# Interface mutations in a minibinder against a Bacteroidota four helix bundle protein

The target is a four helix bundle protein from Bacteroidota.

Target sequence: MELEKLNIYSISLDLAEEVYEKVMIWKHFDRDTIGKQLVRSADSIAANISEGFGRYHLNDSKKFYYYSRGSLFETKTWLTKANRRKLIGNDFYQEKINELEKLGKMLNAFITSMSKNMAKEPLEEYKINNQNTNNQNTNNQQPTTNNQQLRTKN

Starting binder sequence: NEDEERIAELQSELSVVSKEYRAASKEEKEIKKKFGKDSPEAKKIIKKLKKIHDELISIMNQLAFLKAKQ

This is the structural model for those sequences.
């Protein structure tokens, strides 16, 4: 299968091009600030999909499809900011948000299909054990108190 | 309804190819351990994994399209 035949890749590539064309008409300050962020995040959707496609270990591929989903949400954020700053019209904004939502559904379905098939084995190992017992977590000898993240309210 | 039948077919195909992937992935680990990661044996199994991975992606591409219509 060729990368260009992957629907999530082709759709994200076209969407990012339309975003780039829109940003190119902005004044220099807006291109150099929000424009850079928007173009980078939109381009990253397809770039991460291509990274996942180029892998042959499913765990590596899946990681990049998650990164692509992260870039998709970031692109929604920058489009929202661009719209509020009147750098794009409401019709363009709604169209791109709707396209990103549809793309997000396809990307989620793609990731879910990977995850389900990775989780189907070990049916044979499960068969051997033959019981789903509620094992209470009795092997926890001492609660640890060392999970200190920065939790101070400064 | 035809889409639901096609989804079921694709899910069945995905299950079969996923088993092939897991077997080849296990074999890859064994081959790399025995012969080394740069060996001709390792290169051969990597080509097989890439082919199986491409088949998985093709099936998932069709599933994602059909499921997004629902």
């Amino acid at each position: 299968m060729e990368l260009e035949k992957l629907n999530i890749y082709s759709i994200s590539l076209d969407l990012a091009e339309e975003v780039y064309e829109k940003v190119m008409i902005w004044k220099h300050f807006d291109r150099d600030t929000i424009g850079k962020q928007l173009v980078r995040s939109a381009d990253s959707i397809a770039a991460n999909i291509s990274e996942g496609f180029g892998r042959y270990h499913l765990n590596d591929s899946k990681k990049f499809y998650y990164y692509s989903r992260g870039s998709l949400f970031e692109t929604k954020t920058w489009l929202t900011k661009a719209n509020r700053r009147k750098l794009i019209g409401n019709d363009f904004y709604q169209e791109k948000i709707n396209e990103l939502e549809k793309l997000g559904k396809m990307l989620n379905a793609f990731i879910t299909s990977m995850s389900k098939n990775m989780a189907k084995e070990p049916l044979e190992e499960y068969k051997i054990n033959n019981q789903n017992t509620n094992n209470q977590n009795t092997n926890n000898q001492q609660p640890t108190t060392n999970n200190q993240q920065l939790r101070t309210k400064n | 309804n035809e889409d639901e039948e096609r989804i079921a077919e694709l899910q069945s195909e995905l299950s079969v190819v996923s088993k092939e992937y897991r077997a080849a992935s296990k074999e890859e680990k064994e081959i790399k351990k025995k012969f080394g990661k740069d060996s001709p044996e390792a290169k051969k199994i990597i080509k097989k994994l890439k082919k199986i991975h491409d088949e998985l992606i093709s099936i998932m591409n069709q599933l994602a399209f059909l499921k997004a219509k629902q």

All structures and outcomes here come from computation, not from laboratory measurement.

## Contacts along both binder helices

The first mutant combines p.Tyr21Trp, p.Leu49Val, p.Met60Tyr and p.Ala64Pro in the binder. Originally, Tyr21 lies against target Leu58 and hydrogen-bonds to its backbone, Leu49 meets target Tyr56, Met60 covers target Phe110, Ser113 and Met114, and Ala64 touches target Met106. With these mutations, the binder is predicted to hold the target far less firmly. No reliable binding arrangement emerges. Proline may disrupt helix 2, but its effect is not isolated.

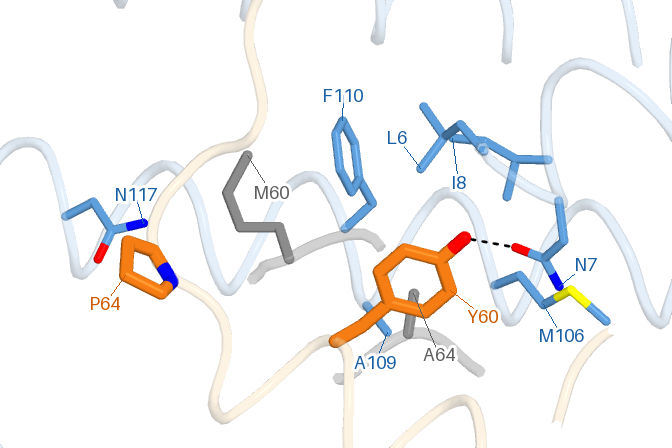
Binder p.Met60Tyr and p.Ala64Pro near target Met106, Ala109 and Phe110, with old side chains gray, new ones orange and target residues blue. These views use one predicted model apiece and draw its polar contacts as dashes; some don't hold up in repeat predictions, and the text doesn't count them.

The next mutant pairs p.Glu28Lys, which removes a hydrogen-bond partner of target His57, with p.Ala64Leu, opposite target Met106. Owing to this pair, the modelled complex weakens greatly, and the starting design remains the incumbent. Lys28 only grazes target His57, Leu64 reaches target Ala109 and Phe110, and the binder shifts. Either the lost bond or the added bulk could be responsible.

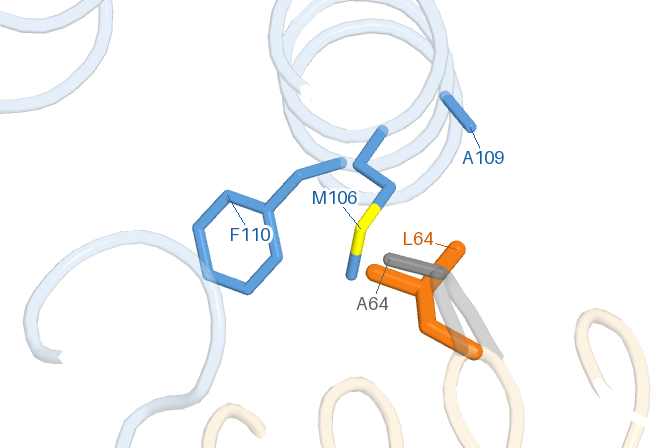
Binder p.Ala64Leu beside target Met106, Ala109 and Phe110.

In helix 2, p.His53Tyr accompanies p.Phe65Leu. His53 rests on target Arg55 and Tyr56, hydrogen-bonding to the former's backbone and to target Ser61, while Phe65 skims target Asn7 and Met106. All told, this mutant is predicted to bind more strongly, and it becomes the incumbent. Tyr53 keeps the histidine's contacts, reaches target Leu58 and bonds to the backbone of target Gly52; Leu65 settles against target Met106. The longer aromatic side chain plausibly fills its site better, although either mutation may contribute.

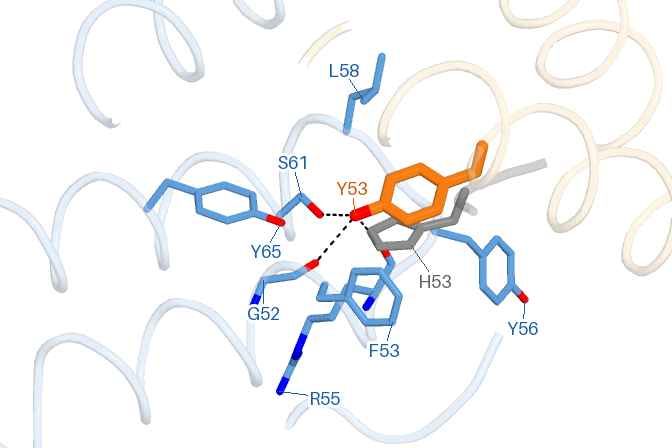
Binder p.His53Tyr among target Gly52, Arg55, Tyr56, Leu58 and Ser61.

In helix 1, p.Arg22Met replaces an arginine lying against target Lys120 and Glu121. The resulting complex is predicted to be far less tight than the incumbent's. The binder can no longer be placed reliably, suggesting that arginine's long, charged side chain suits this polar patch better than methionine does.

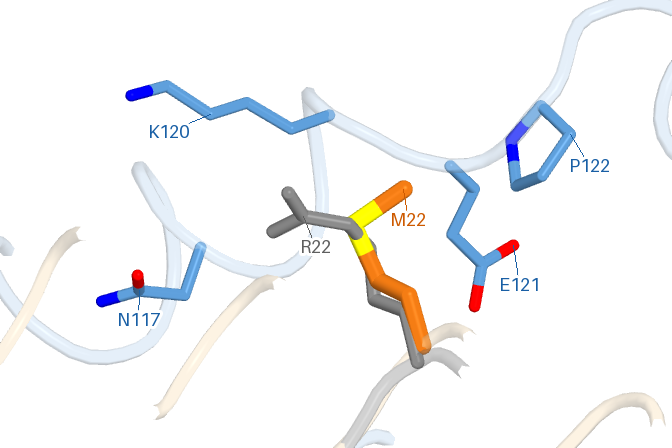
Binder p.Arg22Met, superimposed on the earlier design's pose, near target Lys120 and Glu121.

The mutations p.Leu63Val and p.Leu65Met alter one leucine that brushes target Ser113 and another that rests on target Met106. With both, the binder is expected to hold the target about as firmly, and neither is retained. Val63 remains marginal, while Met65 adds contact with target Asn7. Both positions seem to tolerate conservative hydrophobic exchanges.

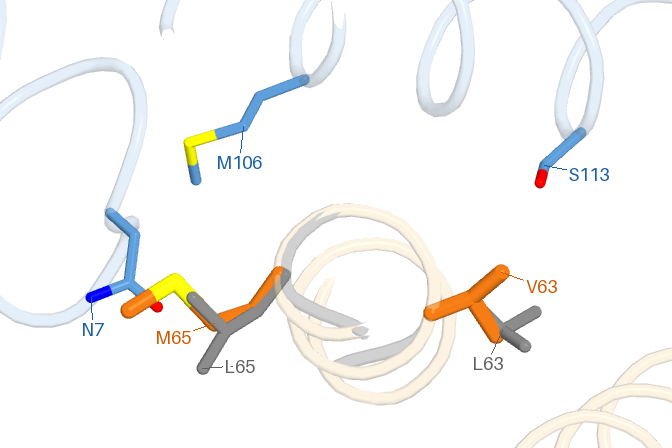
Binder p.Leu65Met and p.Leu63Val with target Asn7, Met106 and Ser113.

Another mutant carries p.Tyr21Leu, p.Arg22Gln, p.Tyr53Leu and p.Leu56Ile. Binder Tyr21, Tyr53 and Leu56 converge on target Leu58, both tyrosines bond to the target backbone, and Arg22 meets target Lys120 and Glu121. Owing to these mutations, the computed complex weakens sharply. Its geometry is too uncertain to assign contacts. Losing two aromatic rings and their hydroxyls may matter, as may losing the arginine.

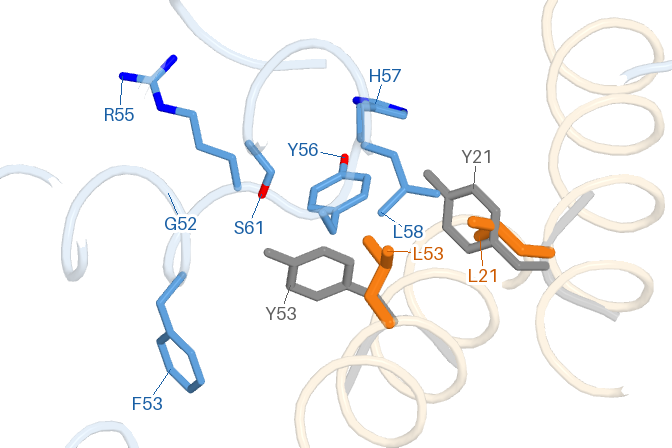
Binder p.Tyr53Leu and p.Tyr21Leu, overlaid on the earlier design's pose, near target Arg55, Tyr56 and Leu58.

## Around target Ser113 and His57

The mutation p.Leu14Lys changes a helix 1 residue in glancing contact with target Ser113 and Asn117. All told, the mutant binds more weakly in the prediction. Yet Lys14 gains packing and hydrogen bonds with target Ser113, and binder Lys67 no longer sits near the like charge of target Lys116. These contacts do not explain the loss.

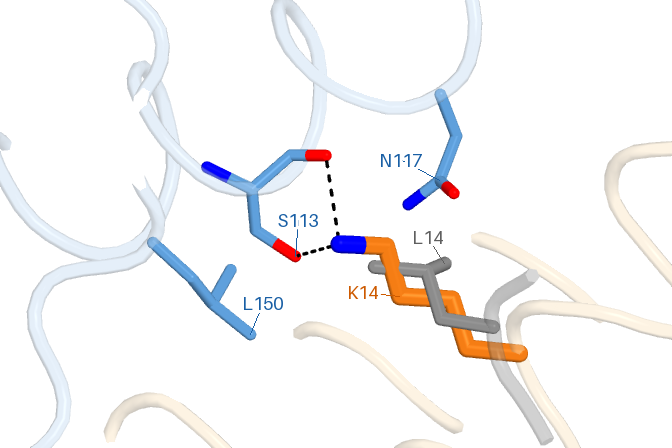
Binder p.Leu14Lys near target Ser113 and Asn117.

Further along helix 1, p.Ser25Val replaces a serine with no consistent target contact. The complex with this mutant is predicted to be tighter than the incumbent's, so Val25 is carried forward. It lightly touches target His57. Binder Tyr53 trades its bond to target Ser61 for one to the backbone of target Phe53, and binder Asp54 bonds to the backbone of target Met1. The benefit may therefore be partly indirect.

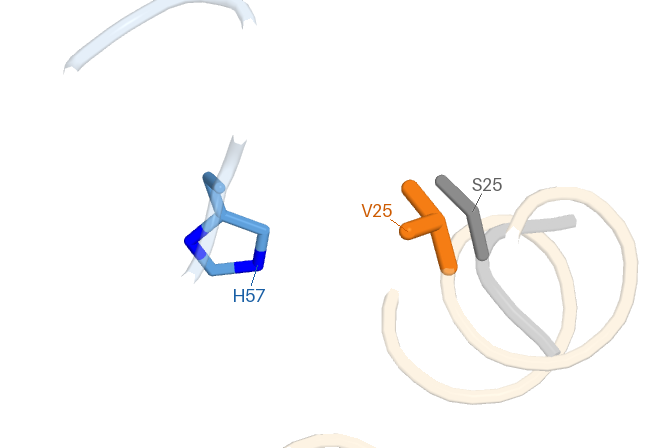
Binder p.Ser25Val beside target His57.

Next come p.Ser15Glu, p.Ser18Gly, p.Asp54Ser and p.Met60Phe together. Ser15 has no regular partner, Ser18 bonds to target Asn117, Asp54 bonds to target Met1, and Met60 covers target Phe110, Ser113 and Met114. With this set, the modelled binder holds the target more firmly and becomes the incumbent. Phe60 keeps the methionine's contacts and adds target Leu58. Ser54 preserves the backbone bond, Glu15 and Gly18 merely brush the target, and binder Tyr21 and Tyr53 lose some backbone bonds. A ring bridging target Leu58 and Phe110 is a plausible cause, though it is not tested alone.

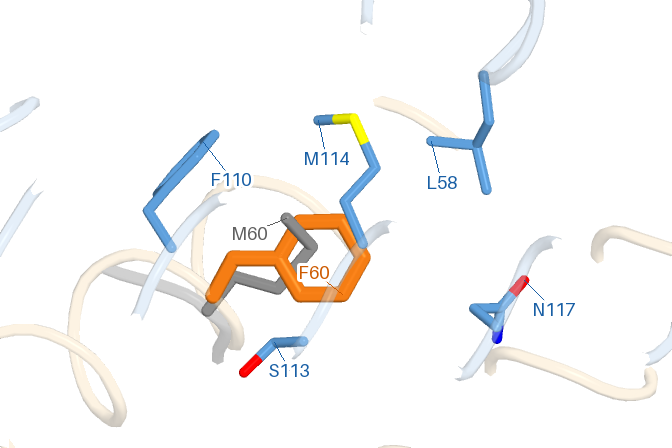
Binder p.Met60Phe among target Leu58, Phe110, Ser113 and Met114.

## Around target Tyr56 and Met106

In helix 2, p.Ile46Val shortens a side chain resting on target Tyr56, and p.Lys47Ala trims one with no persistent target contact. Following these mutations, the complex stays about as stable in the prediction, and the incumbent stands. Val46 still meets target Tyr56 and Ala47 remains unengaged, so little seems to change at the interface.

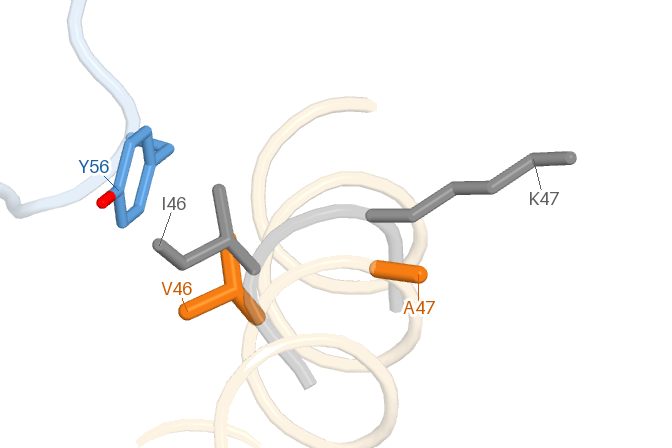
Binder p.Ile46Val and p.Lys47Ala near target Tyr56.

The pair p.Tyr21Leu and p.Ala64Ile replaces the tyrosine bonded to target Leu58 and the alanine against target Met106 and Phe110. All told, this mutant is expected to bind far more weakly. Leu21 scarcely reaches the target, Ile64 adds contacts with target Asn7 and Ile8, and the binder moves, breaking the bond from its Glu28 to target His57. A lost anchor at position 21 and crowding at 64 are both plausible.

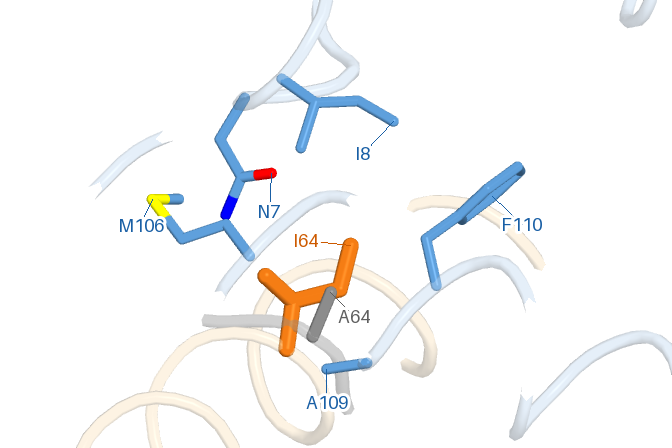
Binder p.Ala64Ile among target Asn7, Ile8, Met106 and Phe110.

On its own, p.Ile46Val again shortens the isoleucine beside target Tyr56. The modelled complex is about as tight as the incumbent's, and the mutation is not adopted. Valine maintains the contact, suggesting that isoleucine's extra carbon is dispensable.

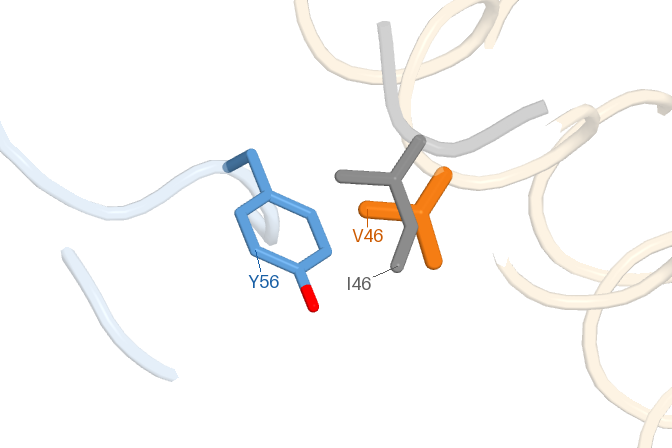
Binder p.Ile46Val beside target Tyr56.

The single mutation p.Ala64Arg replaces the methyl group facing target Met106 and Phe110. With arginine there, the binder is predicted to hold the target less firmly. Arg64 touches the same residues, but despite some gains elsewhere, binder Ile57, Phe60 and Ala68 lose target Phe110, Leu58 and Met106, respectively. A long, charged side chain probably disturbs close packing on this hydrophobic surface.

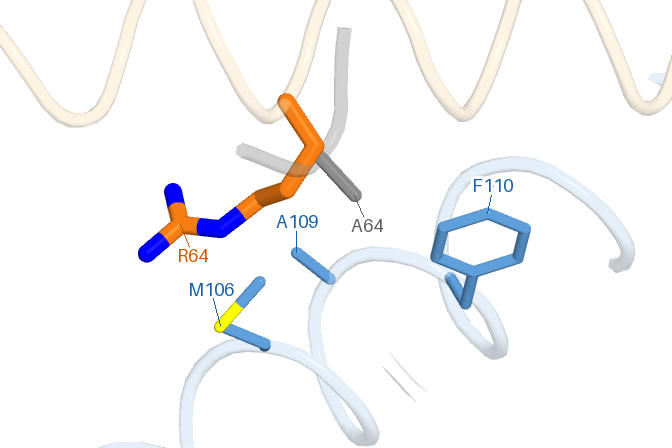
Binder p.Ala64Arg facing target Met106, Ala109 and Phe110.

## Target Phe53 and the interface rim

One mutant joins p.Tyr21Ile, p.Arg22Trp, p.Ile57Val and p.Gln70Glu. Beforehand, Tyr21 engages target Leu58, Arg22 meets target Lys120, Ile57 lies against target Phe53 and Phe110, and Gln70 has no stable partner. Owing to this combination, the predicted complex weakens greatly. The binder repositions, with Ile21 on target Tyr56, Trp22 along target Lys120 to Pro122, and Val57 on target Glu2, Lys5 and Phe53. Lost packing on target Leu58 and Phe110 may contribute, but no mutation can be singled out.

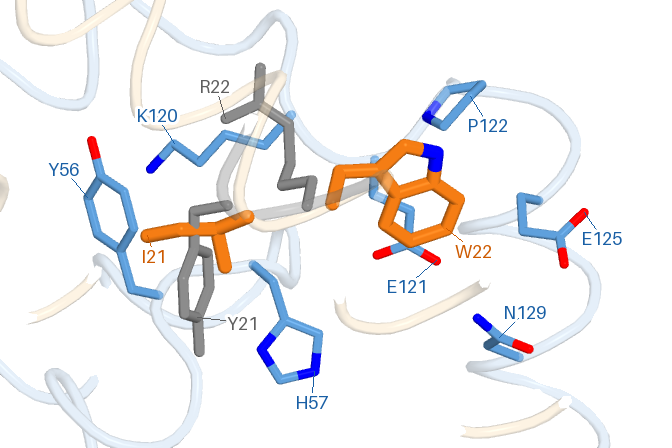
Binder p.Arg22Trp and p.Tyr21Ile near target Tyr56, Lys120, Glu121 and Pro122, with the old binder overlaid on the new pose.

Another combines p.Glu28Lys, p.Tyr53Phe, p.Ser58Asp and p.Gln70Leu. In the incumbent, Glu28 bonds to target His57, Tyr53 bonds to target Gly52 and Ser61, Ser58 grazes target Met1, and Gln70 is unengaged. All told, the mutant is computed to bind much more weakly. The binder shifts, its Phe53 meets target Phe53 and Met118, and the other new residues find no lasting partners. Removing the glutamate and the tyrosine hydroxyl may cost bonds that orient the binder.

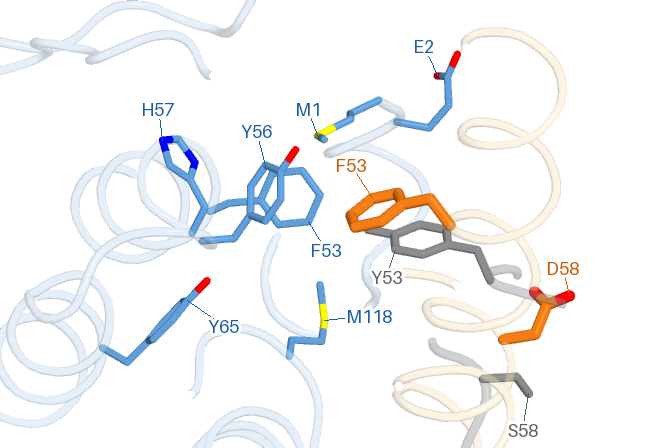
Binder p.Tyr53Phe and p.Ser58Asp near target Met1, Phe53, Tyr56 and Met118.

The mutations p.Glu15Phe, p.Tyr53Pro, p.Ser54Phe and p.Ala68Ile arrive together. Glu15 skims target Lys120, Tyr53 nestles against target Arg55, Tyr56 and Leu58, Ser54 bonds to target Met1, and Ala68 meets target Lys105 and Met106. This complex is predicted to be less tight than the incumbent's. Pro53 retains only target Tyr56, Phe54 meets target Phe53, and Ile68 adds target Lys102, while binder Ile46 and Leu49 leave target Tyr56. Lost hydrogen bonds and helix strain from proline may outweigh the new packing.

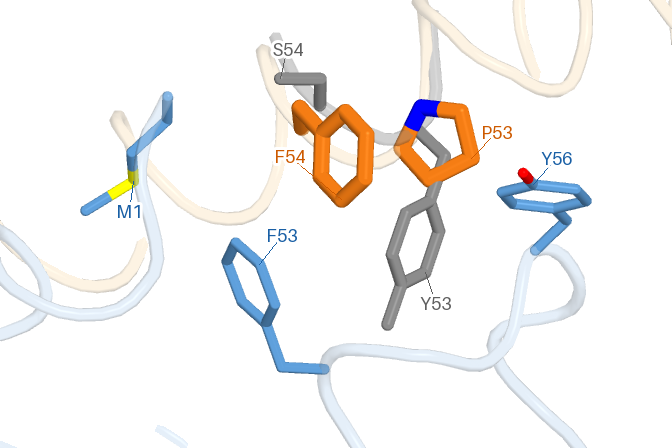
Binder p.Tyr53Pro and p.Ser54Phe near target Met1, Phe53 and Tyr56, with the old binder superimposed on the new pose.

## The interface as a whole

The best design carries p.Ser15Glu, p.Ser18Gly, p.Ser25Val, p.His53Tyr, p.Asp54Ser, p.Met60Phe and p.Phe65Leu. It is predicted to bind far more strongly than the starting design, through a confidently modelled interface.

Final binder sequence: NEDEERIAELQSELEVVGKEYRAAVKEEKEIKKKFGKDSPEAKKIIKKLKKIYSELISIFNQLALLKAKQ

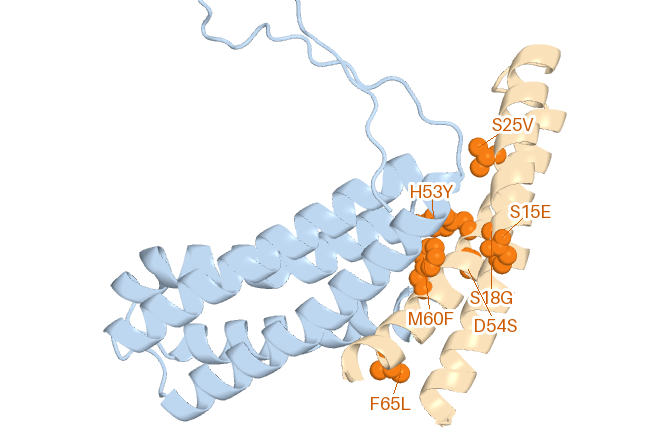
The whole final complex, with the target pale blue, the binder pale orange and side chains that differ from the start as orange spheres.

The predictions favor aromatic binder residues around target Leu58: tyrosines at 21 and 53, which combine packing with hydrogen bonds, and phenylalanine at 60, which also reaches target Phe110. These preferences are inferred from combined mutations. Single mutations support arginine at 22, valine at 25, leucine over lysine at 14, and a small alanine at 64.

The favored design also keeps binder Glu28 bonded to target His57, binder Asn61 bonded to target Lys5 and Asn7, and aliphatic side chains at binder positions 46, 49, 56 and 57. Conservative exchanges appear tolerated at 46, 63 and 65. The predictions disfavor replacing binder Arg22 or enlarging Ala64 and, less certainly, reversing the charge at 28 or placing proline in helix 2. They tend to favor added contacts only where the binder also keeps its orientation on the target.